A minibinder against a Bacteroidaceae cyclo-malto-dextrinase C-terminal domain protein

The starting design is a 75-residue minibinder that lays two helices and a strand against its target, a cyclo-malto-dextrinase C-terminal domain-containing protein from Bacteroidaceae. However plausible they look, all structures and binding effects described here are computed, not measured.

Target sequence: MEKKTVKYHIPQHGIYMYARTNSGKTELIVLNSTNTEQVVANKYYRMMTNDSKSGKELVSGKKIDLTRNMTVGARQSLIIEL

Starting design: DLEELIELLKELLNIDPTDVEKHNDLMIKVLEKQEKEFGLNGIIEIELDDENNALYVSVYDVDKDRYVRIRRFSQ

The binder's first strand pairs with a target strand, with backbone hydrogen bonds from I44, I46 and L48 to target Y8, V6 and K4. Its first helix and the following loop meet target V6, Y18 and R20, while its second helix covers a largely hydrophobic surface that includes target Y16, Y18, I29 and L31. Each step mutates the parent, meaning the best design so far, and is compared with it.

Step 1 is E47S, in the binder's first strand, where the glutamate forms a salt bridge with target K3. The variant ranks about level with the parent and is not kept. Serine hydrogen-bonds to target T5 instead, so one polar interaction may be making up for the other.

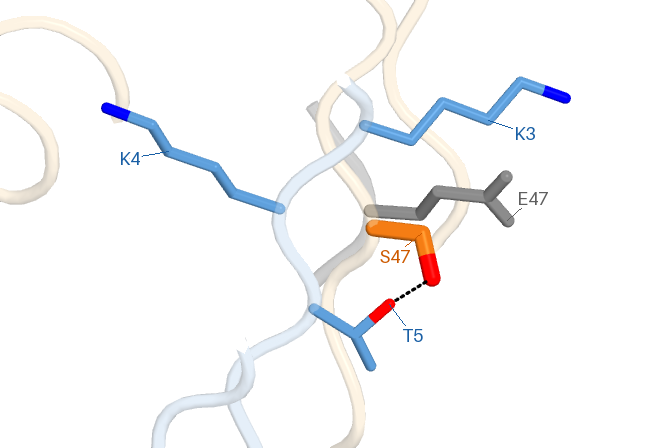
E47S beside target K3, K4 and T5, with the old side chain gray, the new one orange and target residues blue. In every panel, a dashed line is a polar contact in that particular model; a bond that most other predictions lack is treated as absent in the text.

Step 2 is V30W/E45Q. Binder V30, in the second helix, has no consistent target contact, and E45 lies against target T5 and K7. Predicted binding is essentially unchanged, so the parent stays. The tryptophan only grazes target Y8, and glutamine keeps the glutamate's partners, suggesting that the charge is dispensable. Elsewhere, binder Y67 reaches target K7 and M47, while binder M27 loses target L31.

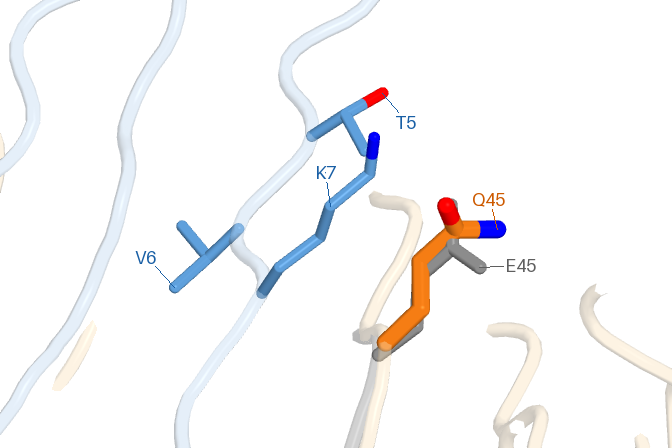
E45Q with target T5, V6 and K7.

Step 3, I43E/L48V, alters the first strand. I43 rests against target H9, M47 and M48, and L48 makes a backbone hydrogen bond to target K4. The pair is predicted to weaken binding and is dropped. E43 merely brushes target Y8, and V48 touches target K4 without the hydrogen bond. A carboxylate probably suits the methionine patch poorly, though either mutation could be responsible.

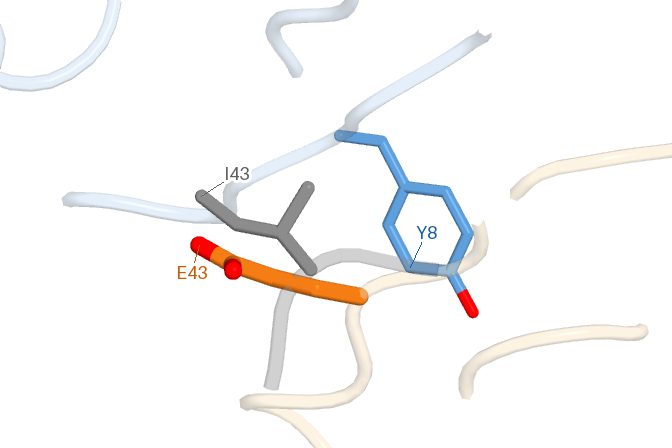
I43E near target Y8, with the old binder laid onto the new pose.

Step 4 makes P17Y in the loop between the helices, where proline nestles against target R20, I29 and I79. This design ranks far worse and is discarded. It cannot be placed reliably on the target, so there are no new contacts to read. The site probably favors a compact nonpolar residue, and proline's restricted backbone may also shape the loop.

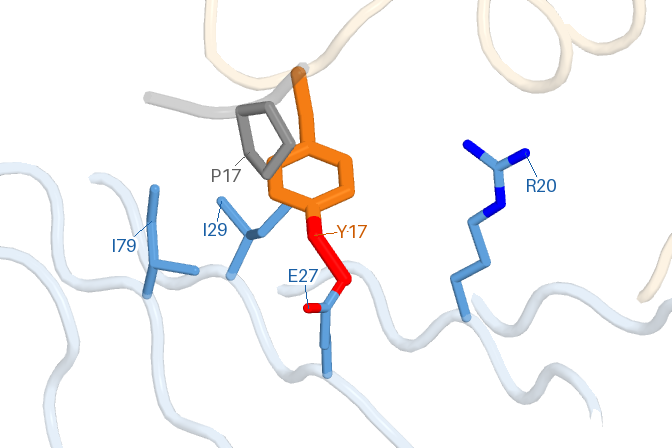
P17Y with target R20, E27, I29 and I79.

Step 5 is H23F/E51I. In the second helix, H23 hydrogen-bonds to target Y18 and lies against both Y18 and I29; E51, in a binder loop, just reaches target M1. The variant comes out far behind in the prediction and is set aside. No dependable binding arrangement emerges. Phenylalanine cannot supply histidine's hydrogen bond, but its effect cannot be separated from that of making the loop more hydrophobic.

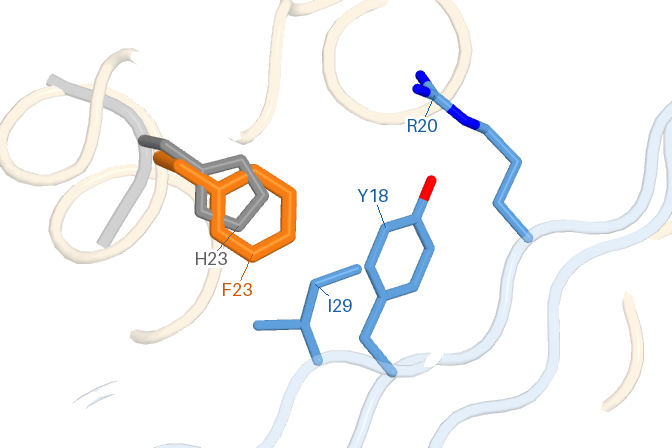
H23F with target Y18, R20 and I29.

Step 6 tries L13F/E51K. Binder L13, in the first helix, contacts target V6 and R20, while E51 skims target M1. Predicted binding is much worse, and the parent stands. The binder's position is again uncertain. An aromatic ring may crowd the helix against the target, or reversing the loop's charge may unsettle the binder.

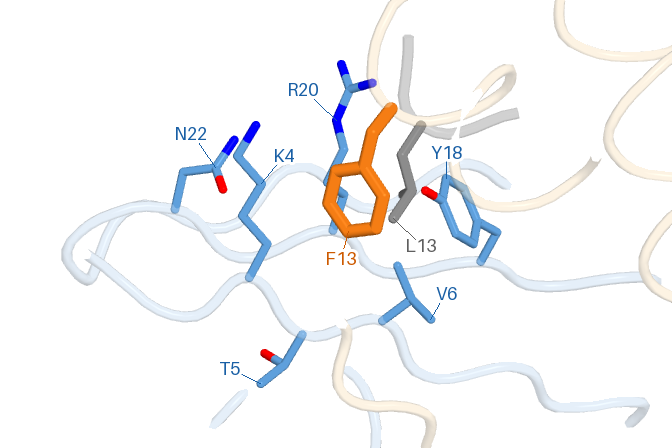
L13F among target K4, V6, Y18 and R20.

Step 7, L40E, replaces a loop leucine that has no settled contact with the target. It ranks about the same and is not carried forward. Glutamate finds no steady partner either, which probably explains why so different a side chain is tolerated.

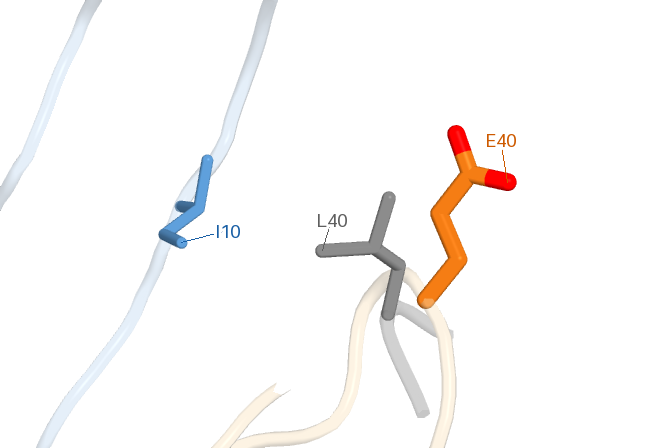
L40E near target I10.

Step 8 is I28M/E51W. Binder I28 sits on target Y16 and L31, and E51 lightly touches target M1. Together the mutations are predicted to weaken binding greatly, and neither is kept. With no trustworthy model of the complex, contacts cannot explain this. Every substitution of E51 so far has accompanied such a result, which casts suspicion on it, but each had a companion mutation.

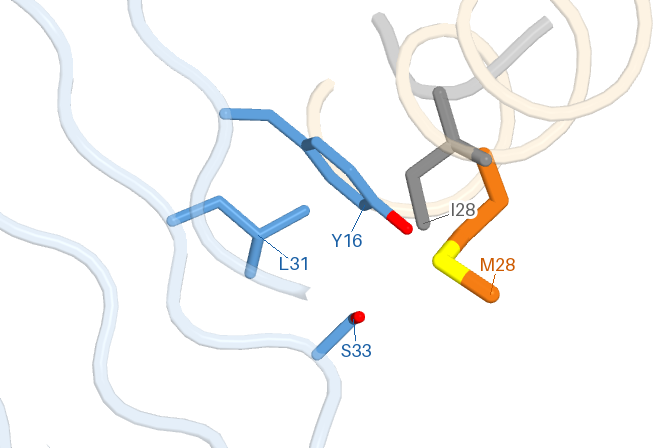
I28M with target Y16, L31 and S33.

Step 9, L13A/L31G, changes a leucine in each helix. Binder L13 touches target V6 and R20, and binder L31 lies against target Y8, I10, Y16 and M17. The variant comes out ahead in the prediction and becomes the parent. A13 keeps only faint contact with its old partners, but the backbones of binder G31 and M27 now hydrogen-bond to target Y8. Binder L12 also meets that tyrosine, and N14 bonds to target K4, although the bond from binder N24 to target S77 is lost. Glycine usually destabilizes a helix, yet here removing bulk may let target Y8 settle closer to the backbone. Neither mutation can be credited alone.

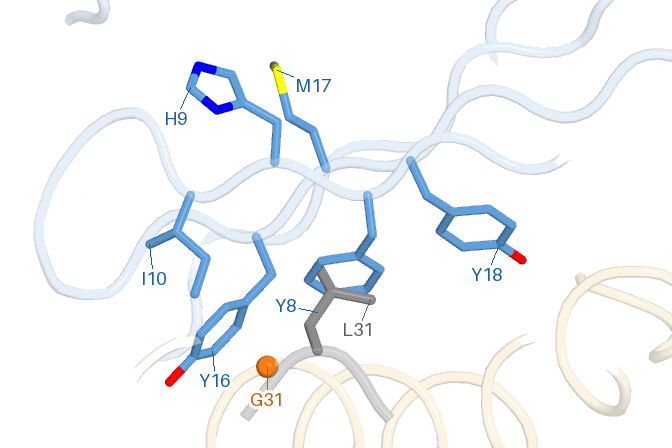
Binder L31G with target Y8, I10, Y16 and M17.

Step 10 makes I15E, at a loop residue whose backbone hydrogen-bonds to target R20. It is predicted to bind worse and is left behind. Glutamate preserves that bond but forms no salt bridge with the arginine, and the hydrogen bonds from binder L12 to target R20 and binder H23 to target Y18 disappear. The isoleucine may help hold this part of the binder in position.

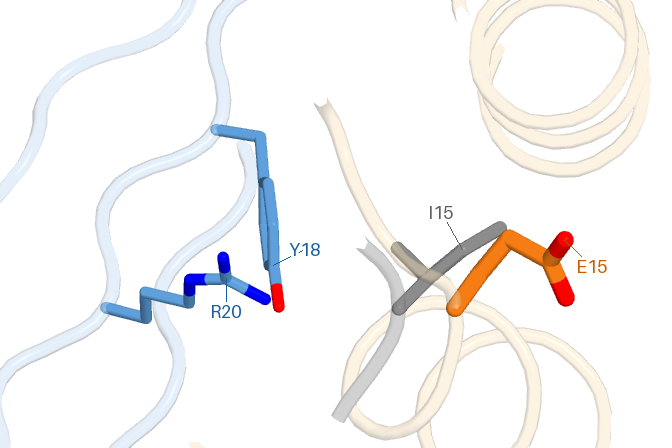
I15E with target Y18 and R20.

Step 11 is I28L. In the current parent, this isoleucine contacts target Y16, L31 and S33. The prediction is roughly a tie, so isoleucine stays. Leucine still covers target Y16 and L31, suggesting that either branched hydrophobic side chain serves here.

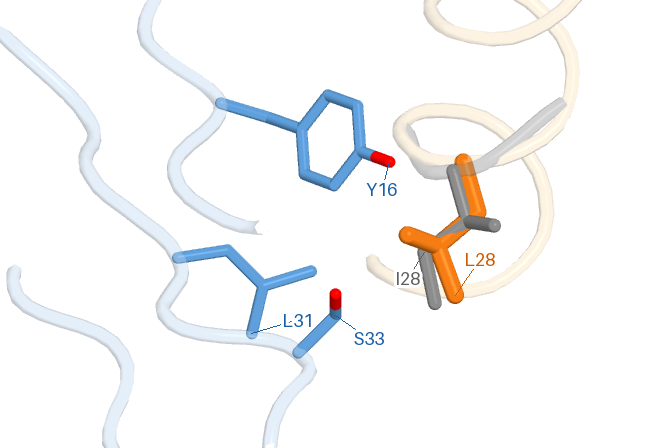
I28L with target Y16, L31 and S33.

Step 12 combines P17D/I46L. The proline sits on target R20, I29 and I79, while I46 meets target V6 through both backbone and side chain. The combination ranks worse and is dropped. D17 gains a salt bridge to target R20, but gives up the hydrophobic contacts and lies near the like-charged target E27. L46 retains only the backbone bond. Lost packing and charge repulsion plausibly outweigh the new ion pair.

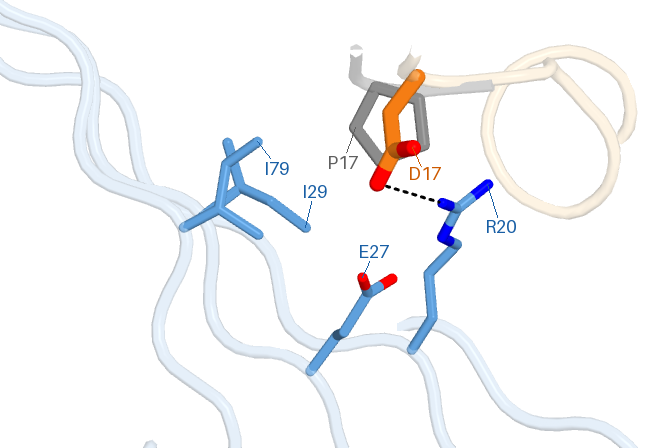
P17D with target R20, E27, I29 and I79.

Step 13 is H23F/I46Q. In the parent, H23 touches and hydrogen-bonds to target Y18, and I46 pairs with and leans on target V6. The variant comes out behind in the prediction and is not adopted. F23 lies against target Y18 and I29 without the hydrogen bond, Q46 keeps both kinds of contact with target V6, and binder P17 leaves target I29 and I79. New hydrogen bonds from binder A13 and N24 apparently do not compensate. Losing histidine's polar contact is a reasonable explanation, though glutamine may also be a poorer neighbor for valine.

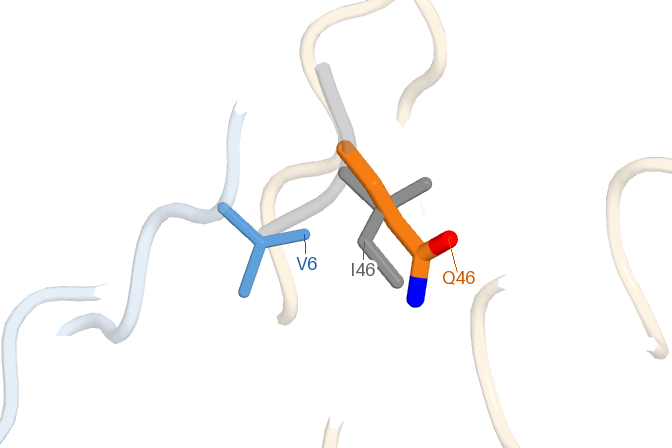
I46Q beside target V6.

Step 14 tries Q34N/I44L. Q34, in the second helix, hydrogen-bonds to the backbone of target Y8 and touches both Y8 and I10, while binder I44 pairs backbone to backbone with that same tyrosine. The design is predicted to bind better and becomes the parent. Both hydrogen bonds survive, although the shorter N34 no longer reaches target I10. Binder N41 now contacts target H9 and P11, bonding to the latter's backbone. The two mutations may let the intervening loop lie closer to the target; their separate shares are unknown.

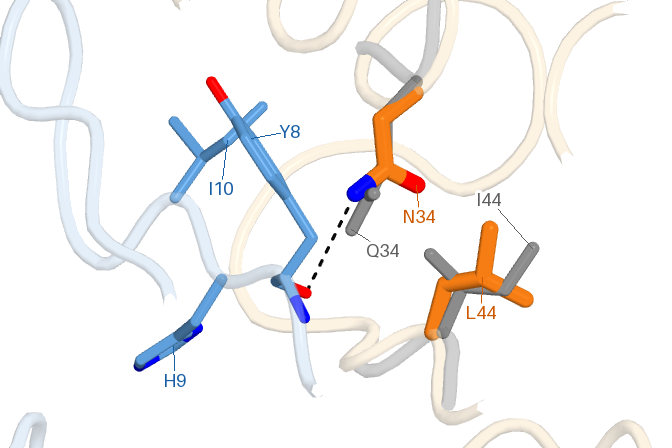
Q34N/I44L with target Y8, H9 and I10.

Step 15 is L9K/I46F. L9, in the first helix, now rests against target Y8, and I46 still has its backbone and side-chain contacts with target V6. This pair ranks far worse and is discarded. K9 has no stable target contact, F46 keeps just the backbone bond, and binder N41 loses its contact with target H9 and its bond to P11. A charge and a bulky ring probably disrupt the nonpolar packing around target V6 and Y8, though either could dominate.

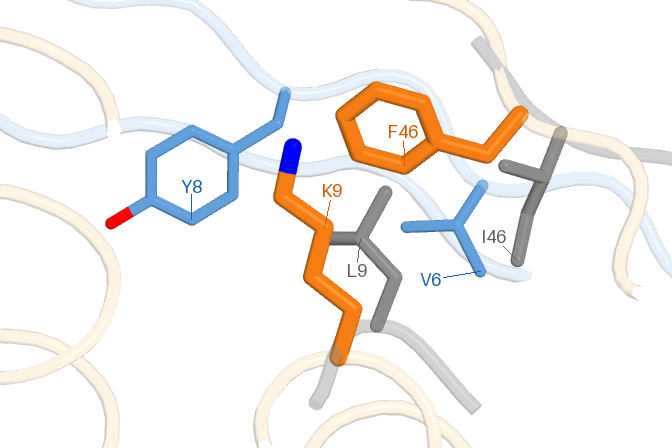
L9K/I46F with target V6 and Y8.

Step 16 makes G42K in the first strand, where glycine only grazes target Y8. The mutation is predicted to strengthen binding and joins the parent. Lysine likewise hardly touches the target, so direct contacts do not explain the result. Binder N34 gains contact with target I10, and binder I43 with target K7. Replacing a flexible glycine may steady the strand and help position its neighbors.

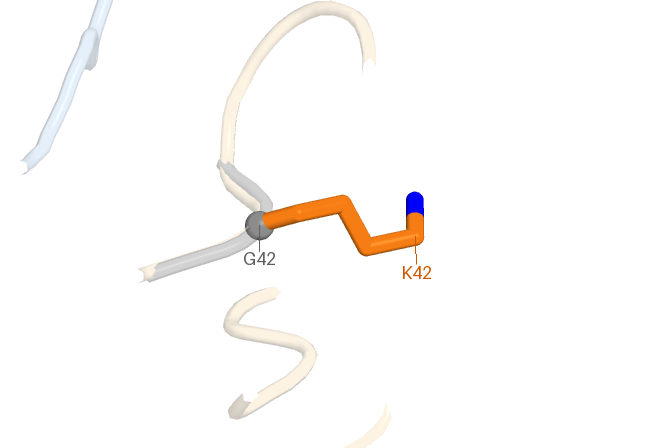
G42K, with no target residue close enough to be drawn.

Step 17 is L12Y. This first-helix leucine lies against target Y8 and Y18, and its backbone hydrogen-bonds to target R20. The variant is predicted to bind far worse, and leucine is retained. Y12 still touches both target tyrosines, but the bond to R20 is gone. Binder H23 also loses its bond to target Y18, and P17 slips off target I29 and I79. The larger ring probably displaces the adjoining loop.

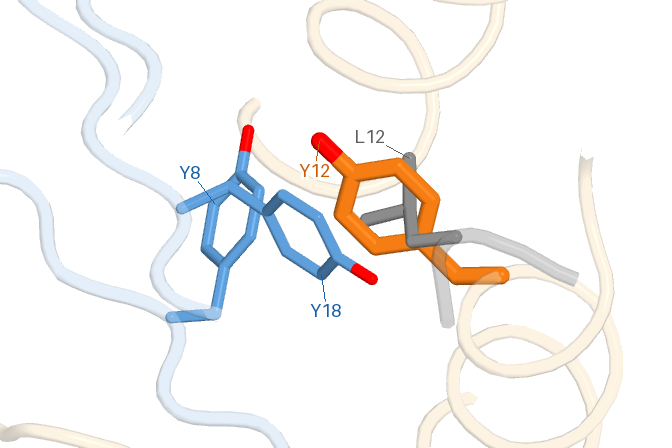
L12Y with target Y8 and Y18.

The best design overall comes from step 16 and carries L13A/L31G/Q34N/G42K/I44L. It ranks far better than the start, and its interface is predicted with confidence.

Final design: DLEELIELLKELANIDPTDVEKHNDLMIKVGEKNEKEFGLNKILEIELDDENNALYVSVYDVDKDRYVRIRRFSQ

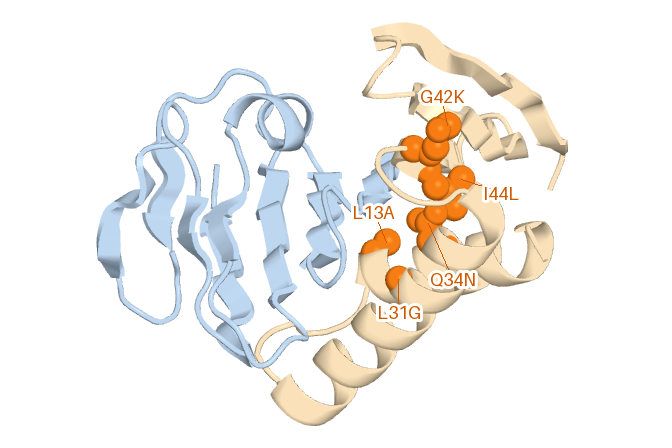
The whole final complex, with the target pale blue, the binder pale orange and side chains that differ from the start as orange spheres.

The predictions favor a binder that pairs with the target's K4 to Y8 strand through positions 44, 46 and 48, and fits closely around target Y8. In the best design, binder L9, L12, M27, V30 and N34 surround that tyrosine, with G31 leaving it room. Small residues at binder positions 13 and 31 are favored as a pair, as are N34 and L44, and lysine is preferred to glycine at 42.

Elsewhere, the favored side chains are mostly nonpolar and modest in size: proline at 17 against target I29 and I79, methionine at 27 across target Y16 to Y18, isoleucine or leucine at 28, isoleucine at 43 by target M47 and M48, and isoleucine at 46 on target V6. The best design also keeps the hydrogen bond from binder H23 to target Y18 and the backbone bonds from L12 and I15 to target R20. Binder positions 40, 45 and 47 tolerate the polar replacements tried.

The clearest things to avoid in the binder are tyrosine at 12 or 17 and glutamate at 15. Paired mutations argue more tentatively against charges at 9, 17 and 43, phenylalanine at 13, 23 and 46, and replacing E51. On this target, the predictions favor a close fit with intact backbone hydrogen bonds over added bulk at the interface.